# A minibinder against an Alistipes glycoside hydrolase

A tryptophan on one of the target's helices was the landmark of this site, offering a broad ring to pack against and a nitrogen able to donate a hydrogen bond. The target was a glycoside hydrolase family 108 protein from Alistipes, possibly a single domain of it, and the binder was a helical protein of 64 residues. All structures and binding effects here were predicted, not measured, and may be mistaken.

Target sequence: MARAKLLQPFILKWEGGFVNDPLDRGGATNKGITIGTFRQFYGKDASVEQLKAITDEQWLTIFEAGYWNPWRADEIANQSIANIVVDWAWASGTKTSIKQVQRILNTTVDGVVGPKTLTAINSANPRELFDRIHAARLAFVDDIVRRNPSQSRFIRGWKNRINDIKFSAK

Starting binder: SSLENIFFRFFMRLANTDDEEEFQELYEEAKELIESSGDEELFAEFLEFVKQIAKENGYPDVYQ

Folding the sequences together gives this model.
């Protein structure tokens, strides 16, 4: 069964480190976490210095609550499929990613991972499902930029990220 | 940059949520981050983008 801790290094690789605007400490980020999100989990008075020192466990708590757990990804058999769908949730929104995959699976498109969605994921050929999801993620980014051409500067980096998600039968 | 990756994540989420409450929450979080960056051109680009997406989804025009 898939584990969130195995996806964490991939996300941290692409999100980068601590950034703070010296003129306005309200804009601090670290490892893809904003100070606002950090405070939602660790207290309204949590400091920018505490965000700078975010532990892997604190980061995983936030990541699991917003992305991994709504996907029920602990119940996904193949780690690479869990990785590509949960990274999609991180990139583009949890409900959006679930609906996109439900369309691929021909299950009810309601944005909620239930037993039928999980059974369809775990019953599919893992390589074939992964390849379909990977292609759909590339098309998704293309479509966003097509609708919003001013965002074209981001497309190469995000395609590179999506292509860095590798399939393994394990 | 990592900041640009965070901004583009917000843009992708805003463009594709079908939940108006989630859209508003994303807007408020991204707005705070972009304003605090001090980048007036990025902020103007962000507001134009949000207005366009709100129009496409039929959301109220409360982002001005």
């Amino acid at each position: 069964m898939a584990r969130a801790k195995l996806l964490q290094p991939f996300i941290l690789k692409w999100e980068g480190g601590f950034v703070n605007d010296p003129l306005d400490r309200g804009g601090a980020t670290n490892k893809g976490i904003t100070i606002g999100t950090f405070r939602q989990f660790y207290g309204k008075d949590a400091s920018v210095e505490q965000l700078k020192a975010i532990t892997d466990e604190q980061w995983l708590t936030i990541f699991e609550a917003g992305y991994w757990n709504p996907w029920r990804a602990d119940e996904i058999a193949n780690q690479s499929i869990a990785n590509i769908v949960v990274d999609w949730a991180w990139a583009s929104g949890t409900k959006t990613s679930i609906k996109q995959v439900q369309r691929i699976l021909n299950t009810t498109v309601d944005g909620v991972v239930g037993p039928k969605t999980l059974t369809a994921i775990n019953s599919a050929n893992p390589r074939e499902l992964f390849d379909r999801i990977h292609a759909a993620r590339l098309a998704f980014v293309d479509d966003i930029v097509r609708r919003n051409p001013s965002q074209s500067r981001f497309i190469r980096g995000w395609k590179n990220r999506i292509n860095d998600i590798k399939f393994s039968a394990k | 940059s990592s900041l640009e990756n965070i901004f583009f994540r917000f843009f992708m989420r805003l463009a594709n949520t079908d939940d108006e409450e989630e859209f508003q929450e994303l807007y408020e979080e991204a707005k705070e981050l972009i304003e605090s960056s001090g980048d007036e051109e990025l902020f103007a680009e962000f507001l134009e983008f949000v207005k366009q997406i709100a129009k496409e989804n039929g959301y109220p025009d409360v982002y001005q």

The binder's first helix lay along that tryptophan, the target's Trp158, and reached Trp90 and Ile144. Its second helix faced the target's Asp24 to Thr37, and its third faced Gln151 and Arg153. Each variant was built on the template, meaning the best design so far, and compared with it.

## The two flanks of the site

L33V, in the binder's second helix, strengthened the modelled interaction. Leucine had packed against the target's Gly27 and Thr29; valine kept both and added Thr34, against which the binder's Glu29 now packed too. The shorter side chain may have let the helix settle closer to these small residues. This variant became the template.

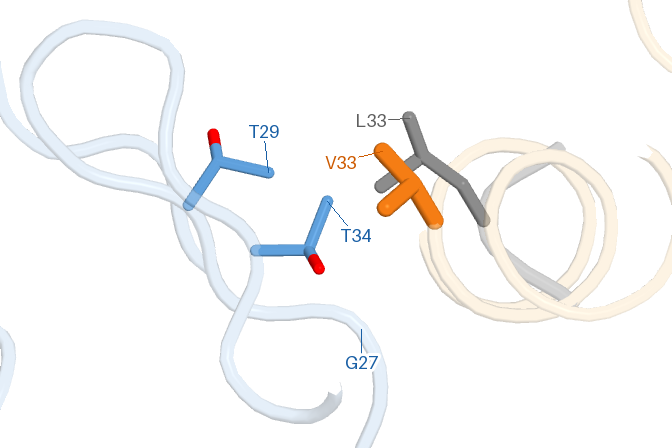
L33V beside the target's Gly27, Thr29 and Thr34, with the old side chain gray, the new one orange and target residues blue. In every panel, a dashed line is a polar contact in that particular model; some don't hold up in repeat predictions, and the text doesn't count them.

With F11Y and G38D together, the modelled interaction got weaker, and neither edit was kept. In the first helix, Phe11 had rested on the target's Ile144, Asn148 and Gln151. Tyrosine retained only Gln151 and shifted toward Phe154, perhaps because its hydroxyl fitted poorly near Ile144. The binder's new loop residue, Asp38, merely grazed the target's Asp21, but its share in the result could not be separated.

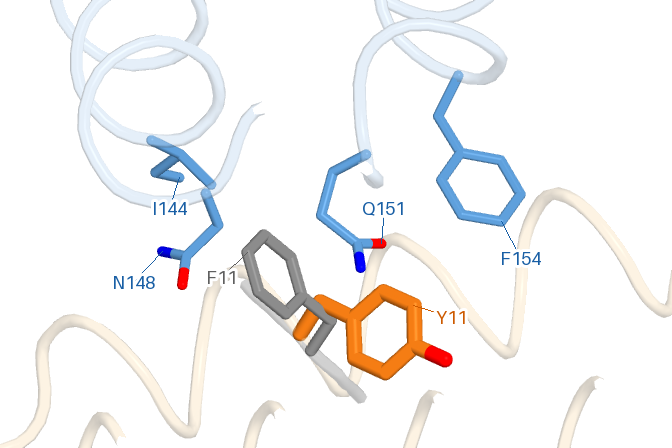
F11Y with the target's Ile144, Asn148, Gln151 and Phe154.

E45A, in the third helix, weakened the modelled interaction and was dropped. Glutamate had formed a hydrogen bond to the target's Gln151 and a salt bridge to Arg153. Alanine could make neither and only brushed Gln151, which suggested that this polar edge rewarded a side chain with both reach and negative charge.

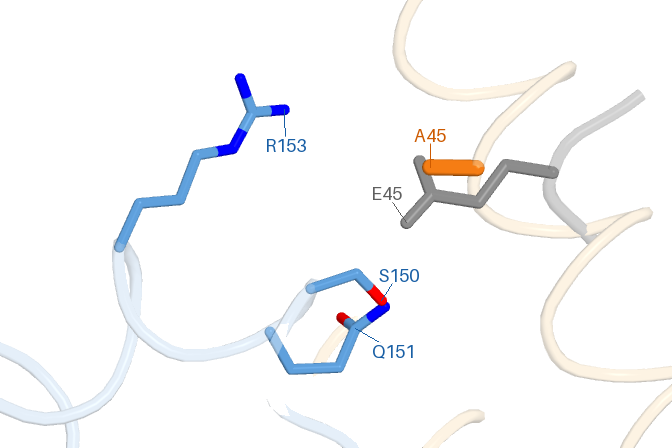
E45A with the target's Ser150, Gln151 and Arg153.

## The first helix along Trp158

F8Q and R13H, made together, left the modelled interaction much stronger. Gln8 kept the phenylalanine's packing on the target's Phe154 and Trp158 and added a hydrogen bond to Trp158, whose ring NH is a natural partner for an amide oxygen. His13 gave up the arginine's contacts with the target's Tyr67, but held its bond to the Trp90 backbone and lay against Ser92 and Gly93.

Nearby, the binder's Glu4 gained a salt bridge to the target's Arg153 and Phe11 reached Trp158, while the binder's Arg9 lost its bridge to the target's Glu15. Neither edit could be credited alone, and both entered the template.

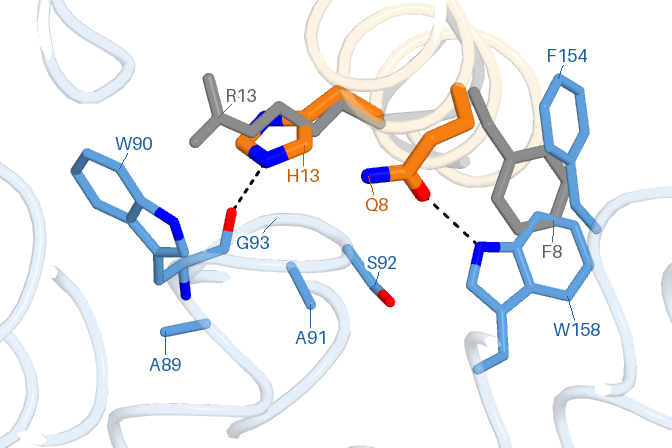
F8Q and R13H with the target's Trp90, Ser92, Gly93, Phe154 and Trp158.

M12Y made the modelled interaction much weaker and was rejected. Methionine had nestled among the target's Ser92, Phe140, Ile144 and Trp158. With tyrosine, no reliable binding arrangement emerged. A rigid ring with a polar tip was probably too much for a largely nonpolar pocket that had accommodated a slim, flexible chain.

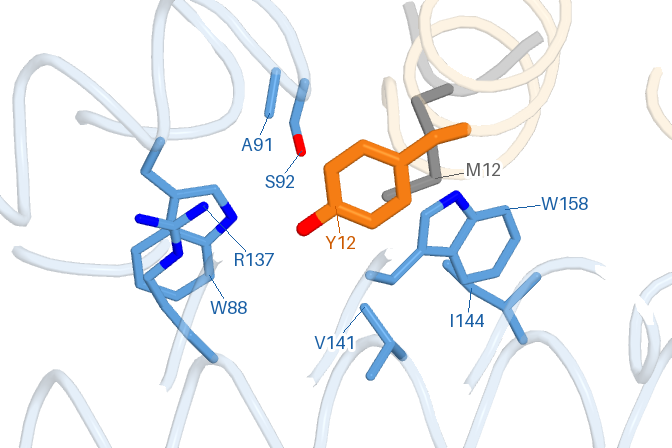
M12Y with target residues including Ala91, Ser92, Ile144 and Trp158.

The edit F10H also weakened the modelled interaction sharply, so phenylalanine stayed. It had packed on the target's Thr34, which the smaller, more polar histidine scarcely reached. The bridge from the binder's Glu4 to the target's Arg153 disappeared as well. These changes only partly explained so large a drop; the ring may also have supported the binder's own fold.

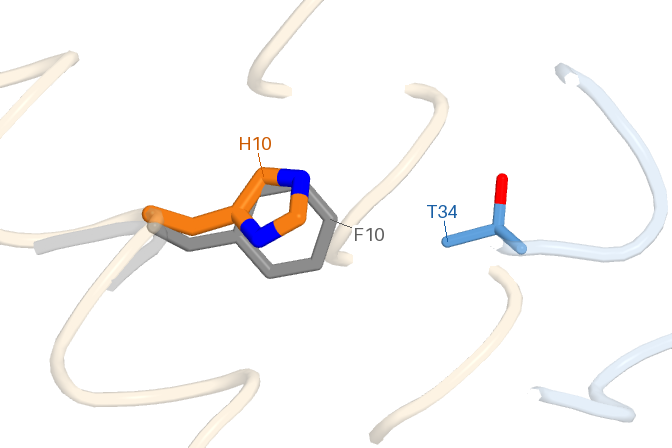
F10H beside the target's Thr34.

Combining E4R with F11L gave a much weaker modelled interaction, and both were discarded. Arg4 put a positive charge beside the target's Arg153, where glutamate had made a salt bridge. Leu11 only skimmed the target's Gln151 and Phe154, whereas phenylalanine had spanned Ile144, Asn148, Gln151 and Trp158. Repulsion, lost packing or both could have been responsible.

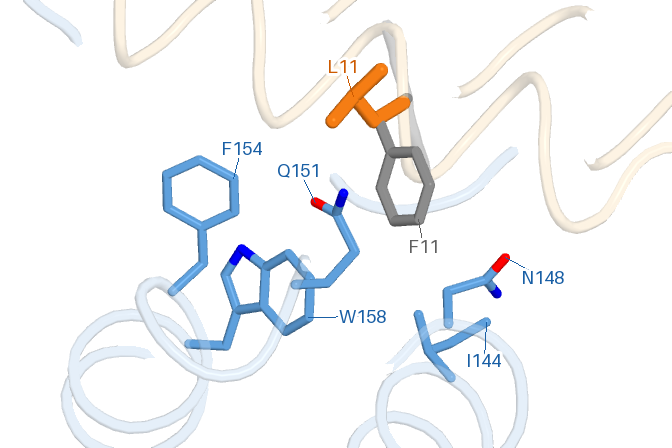
F11L with the target's Ile144, Asn148, Gln151, Phe154 and Trp158.

## The rim, from Asp24 to Arg153

S36A, in the second helix, left the modelled interaction essentially unchanged, and the template kept its serine. That serine had hydrogen-bonded to the backbone of the target's Gly26, while alanine sat loosely beside Asp21, Asp24, Gly26 and Gly27. The bond seemed to be worth little, as is common where water can take its place.

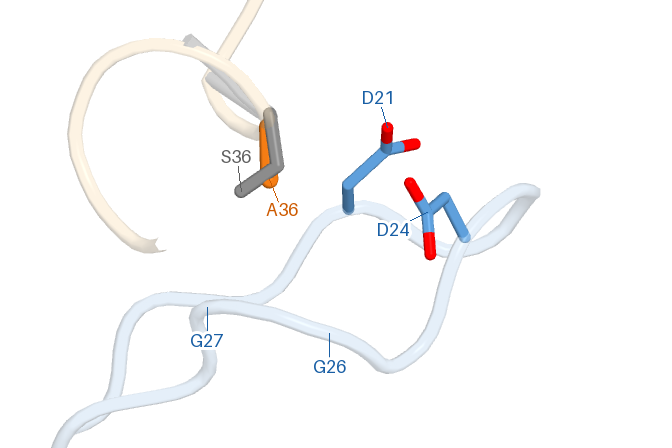
S36A with the target's Asp21, Asp24, Gly26 and Gly27.

L3I made no appreciable difference to the modelled interaction and was not adopted. At the start of the first helix, leucine had only grazed the target's Val19, and isoleucine found no lasting partner. There was apparently little here to lose.

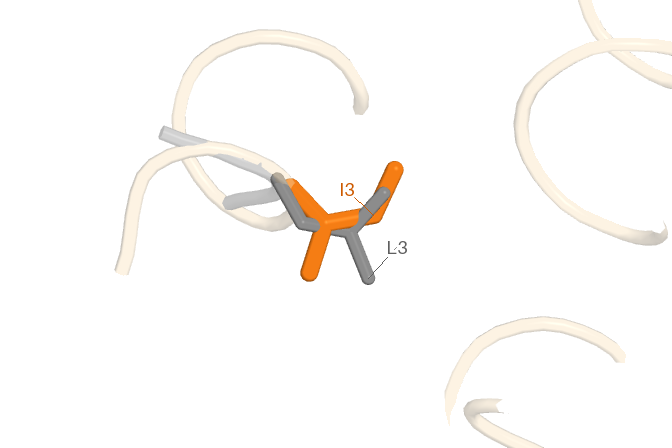
L3I, with no target residue close enough to be drawn.

The modelled interaction weakened with E29N, which was set aside. From the second helix, the binder's glutamate had hydrogen-bonded to the target's Thr34 and Thr37 and packed on Thr34. Asparagine, shorter by a carbon and uncharged, made only a faint contact with Thr37. The threonine hydroxyls seemed to need the longer side chain, its carboxylate or both.

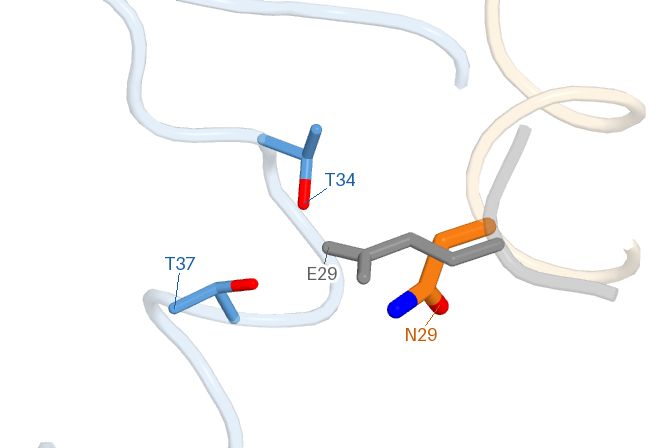
E29N with the target's Thr34 and Thr37.

L42M, in the third helix, produced a weaker modelled interaction and was not retained. Leucine and methionine alike lay just within reach of the target's Arg153, so the direct contact explained little. Elsewhere, the binder's Glu4 lost its bridge to Arg153, and the binder's Glu32 came close to the like charge of the target's Asp24, suggesting a small, unfavorable shift.

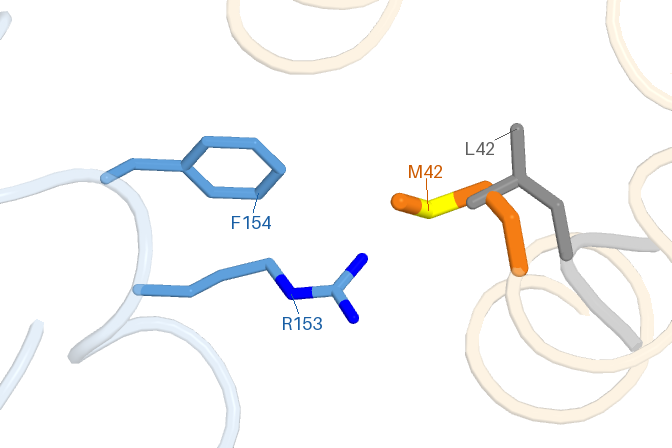
L42M with the target's Arg153 and Phe154.

L42E at the same position likewise weakened the modelled interaction, leaving leucine in the template. Glutamate did form a salt bridge to the target's Arg153, but the binder's Glu4 lost its own. The binder's Phe7 also left the target's Phe154, and Phe11 left Ile144. Since both replacements disturbed the first helix's contacts, Leu42 may have helped to position that helix.

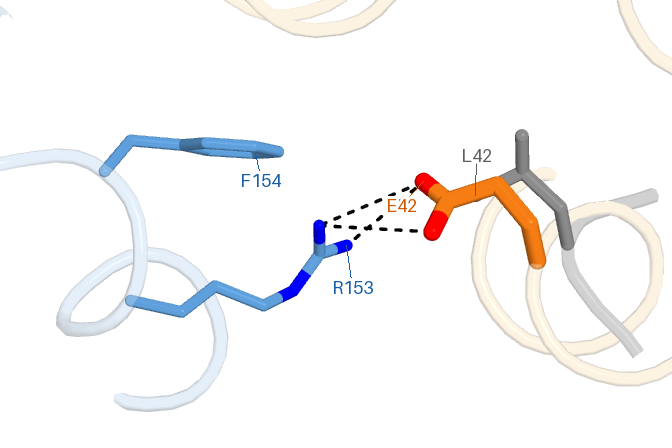
L42E with the target's Arg153 and Phe154.

## The first helix and its neighbors

R9S with V33K weakened the modelled interaction greatly, and neither went forward. The binder's Arg9 had hydrogen-bonded to the target's Tyr67 and the backbones of Gly32 and Trp90, while packing on Trp90 and Ala91. Val33 had fitted against the target's Gly27, Thr29 and Thr34. The variant had no dependable placement on the target. Serine was probably too short to replace the arginine, and lysine may have been too long and charged for the valine's place.

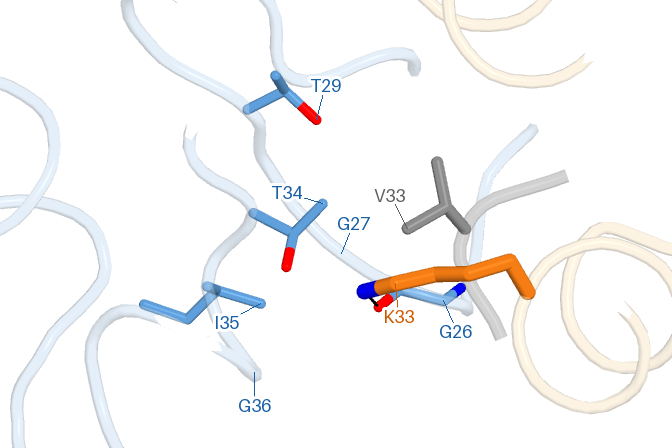
V33K with target residues including Gly27, Thr29 and Thr34.

Q8M paired with E32R yielded a weaker modelled interaction, and the template stood. Methionine still packed on the target's Phe154 and Trp158 but lost the hydrogen bond to Trp158. Position 32, in the binder's second helix, only skirted the target's Gly27 region with either side chain. The result was consistent with a useful bond from Gln8, although the second edit and lost contacts at the binder's Glu4 and Phe10 prevented a firm conclusion.

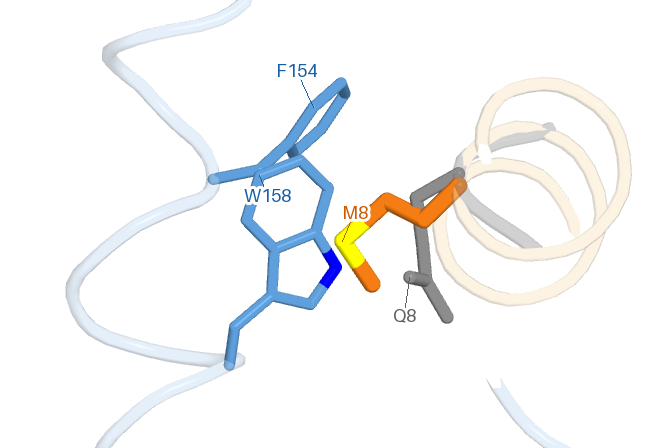
Q8M with the target's Phe154 and Trp158.

I6M, F7Y, S36A and F49I together made the modelled interaction stronger. In the first helix, Met6 kept the isoleucine's contact with the target's Thr29 and extended to Gly32. Tyr7 preserved the phenylalanine's packing on the target's Phe154 and added both packing and a hydrogen bond with Gln151, a plausible use for its hydroxyl.

The binder's Ala36 traded the serine's bond to the target's Gly26 for packing on Asp24. In the third helix, Ile49 lightly touched the target's Asn148, Ser150 and Gln151, where phenylalanine had held no stable contact. S36A had been neutral alone, so the gain probably involved the other edits, though none was isolated. All four joined the template.

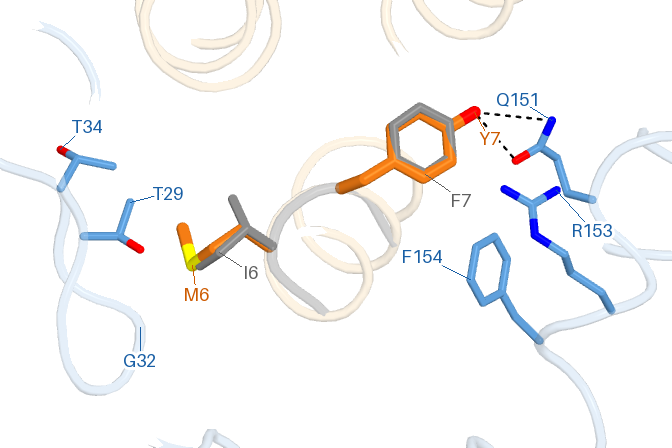
I6M and F7Y with the target's Thr29, Gly32, Gln151 and Phe154.

After S2A, the modelled interaction was about as strong as before, and the edit was left out. Serine had hovered near the target's Glu15, Gly16, Gly17 and Val19, whereas alanine packed on Gly16. This small contact at the tip of the first helix appeared to add little.

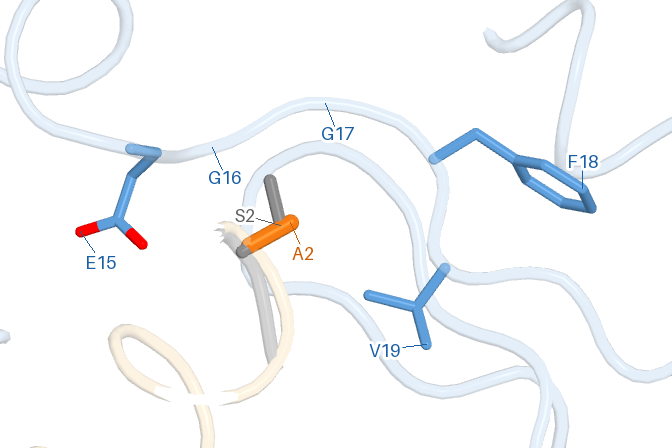
S2A with the target's Glu15, Gly16, Gly17 and Val19.

A variant carrying E4L, R9A, F10S and V33W had a far weaker modelled interaction and was abandoned. It removed the side chains that had bridged to the target's Arg153, bonded around Trp90 and packed on Thr34. It also put a bulky tryptophan where valine had met the target's Thr29 and Thr34. No convincing bound arrangement was found, and no single edit could be blamed.

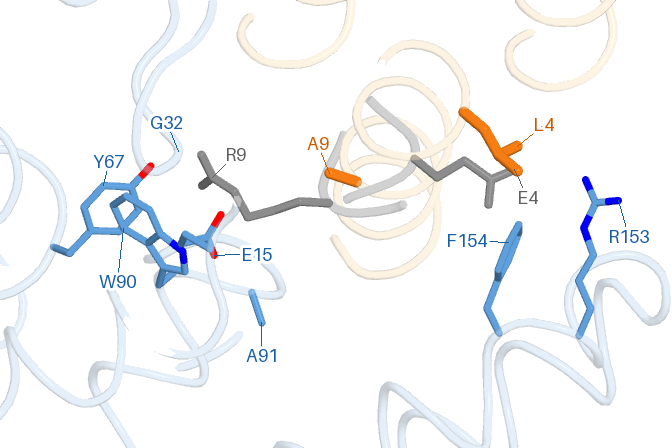
E4L and R9A with target residues including Gly32, Tyr67, Trp90 and Arg153.

S2R, E4R, Q8E and N16D in combination left the modelled interaction much weaker, and none was kept. The binder's Arg2 packed on the target's Gly16 and Gly17, which serine had only approached. Arg4 exchanged the salt bridge with the target's Arg153 for packing on Phe154. Glu8 still bonded to the target's Trp158 but no longer packed on Phe154.

The binder's Asp16 hydrogen-bonded to the target's Thr96 and touched Gly93, yet lost the asparagine's packing on Phe140, and the binder's Tyr7 came away from Gln151. New charges beside the target's aromatic rings may have been costly, but the edits' effects could not be separated.

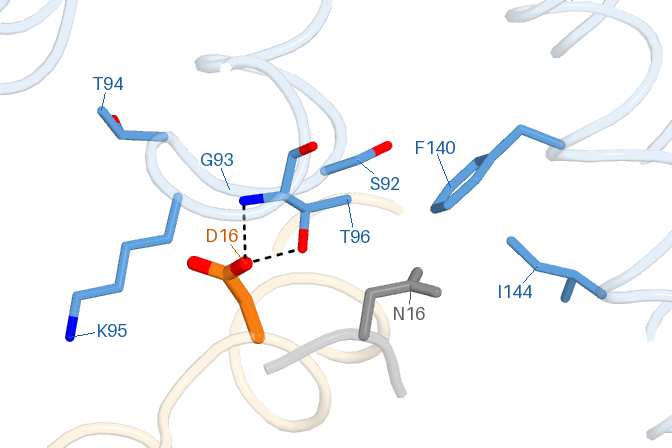
N16D with target residues including Gly93, Thr96 and Phe140.

## The interface as a whole

The best design carried I6M, F7Y, F8Q, R13H, L33V, S36A and F49I. Its modelled interaction was much stronger than that of the starting binder, and its interface was predicted with confidence.

Final binder: SSLENMYQRFFMHLANTDDEEEFQELYEEAKEVIEASGDEELFAEFLEIVKQIAKENGYPDVYQ

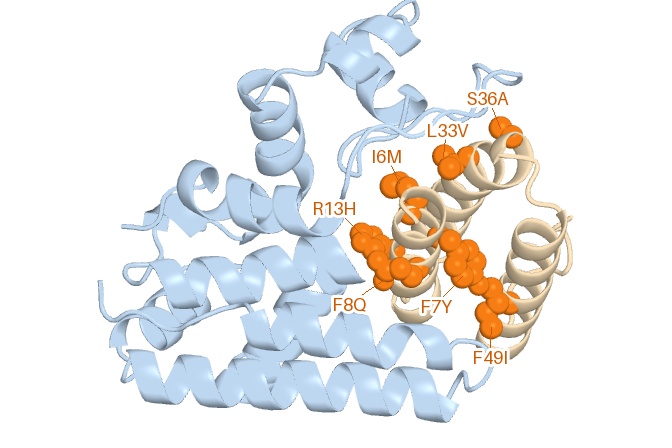
The whole final complex, with the target pale blue, the binder pale orange and side chains that differ from the start shown as orange spheres.

The predictions favored a first helix that supplied most of the interface, with a flexible, nonpolar Met12 in the target's Phe140, Ile144 and Trp158 pocket, Phe11 beside it and Phe10 on the target's Thr34. Its polar contacts came from Gln8 at the target's Trp158, Tyr7 at Gln151, and Arg9 and His13 along the backbone around Trp90. Support for these polar residues, and for Phe11, came only from combined edits.

On the flanks, the predictions favored a compact Val33 and a long, acidic Glu29 against the target's threonines, and Glu45 facing the target's Gln151 and Arg153. Glu4 also paired with that arginine, and leucine was preferred at binder position 42. Binder positions 2, 3 and 36 tolerated conservative edits.

The changes the predictions argued against most clearly were a tyrosine ring at position 12, a polar ring at 10, and shorter, uncharged side chains at 29 and 45. Less directly, they disfavored shortening Arg9, enlarging Val33 or placing a positive charge next to the target's Arg153.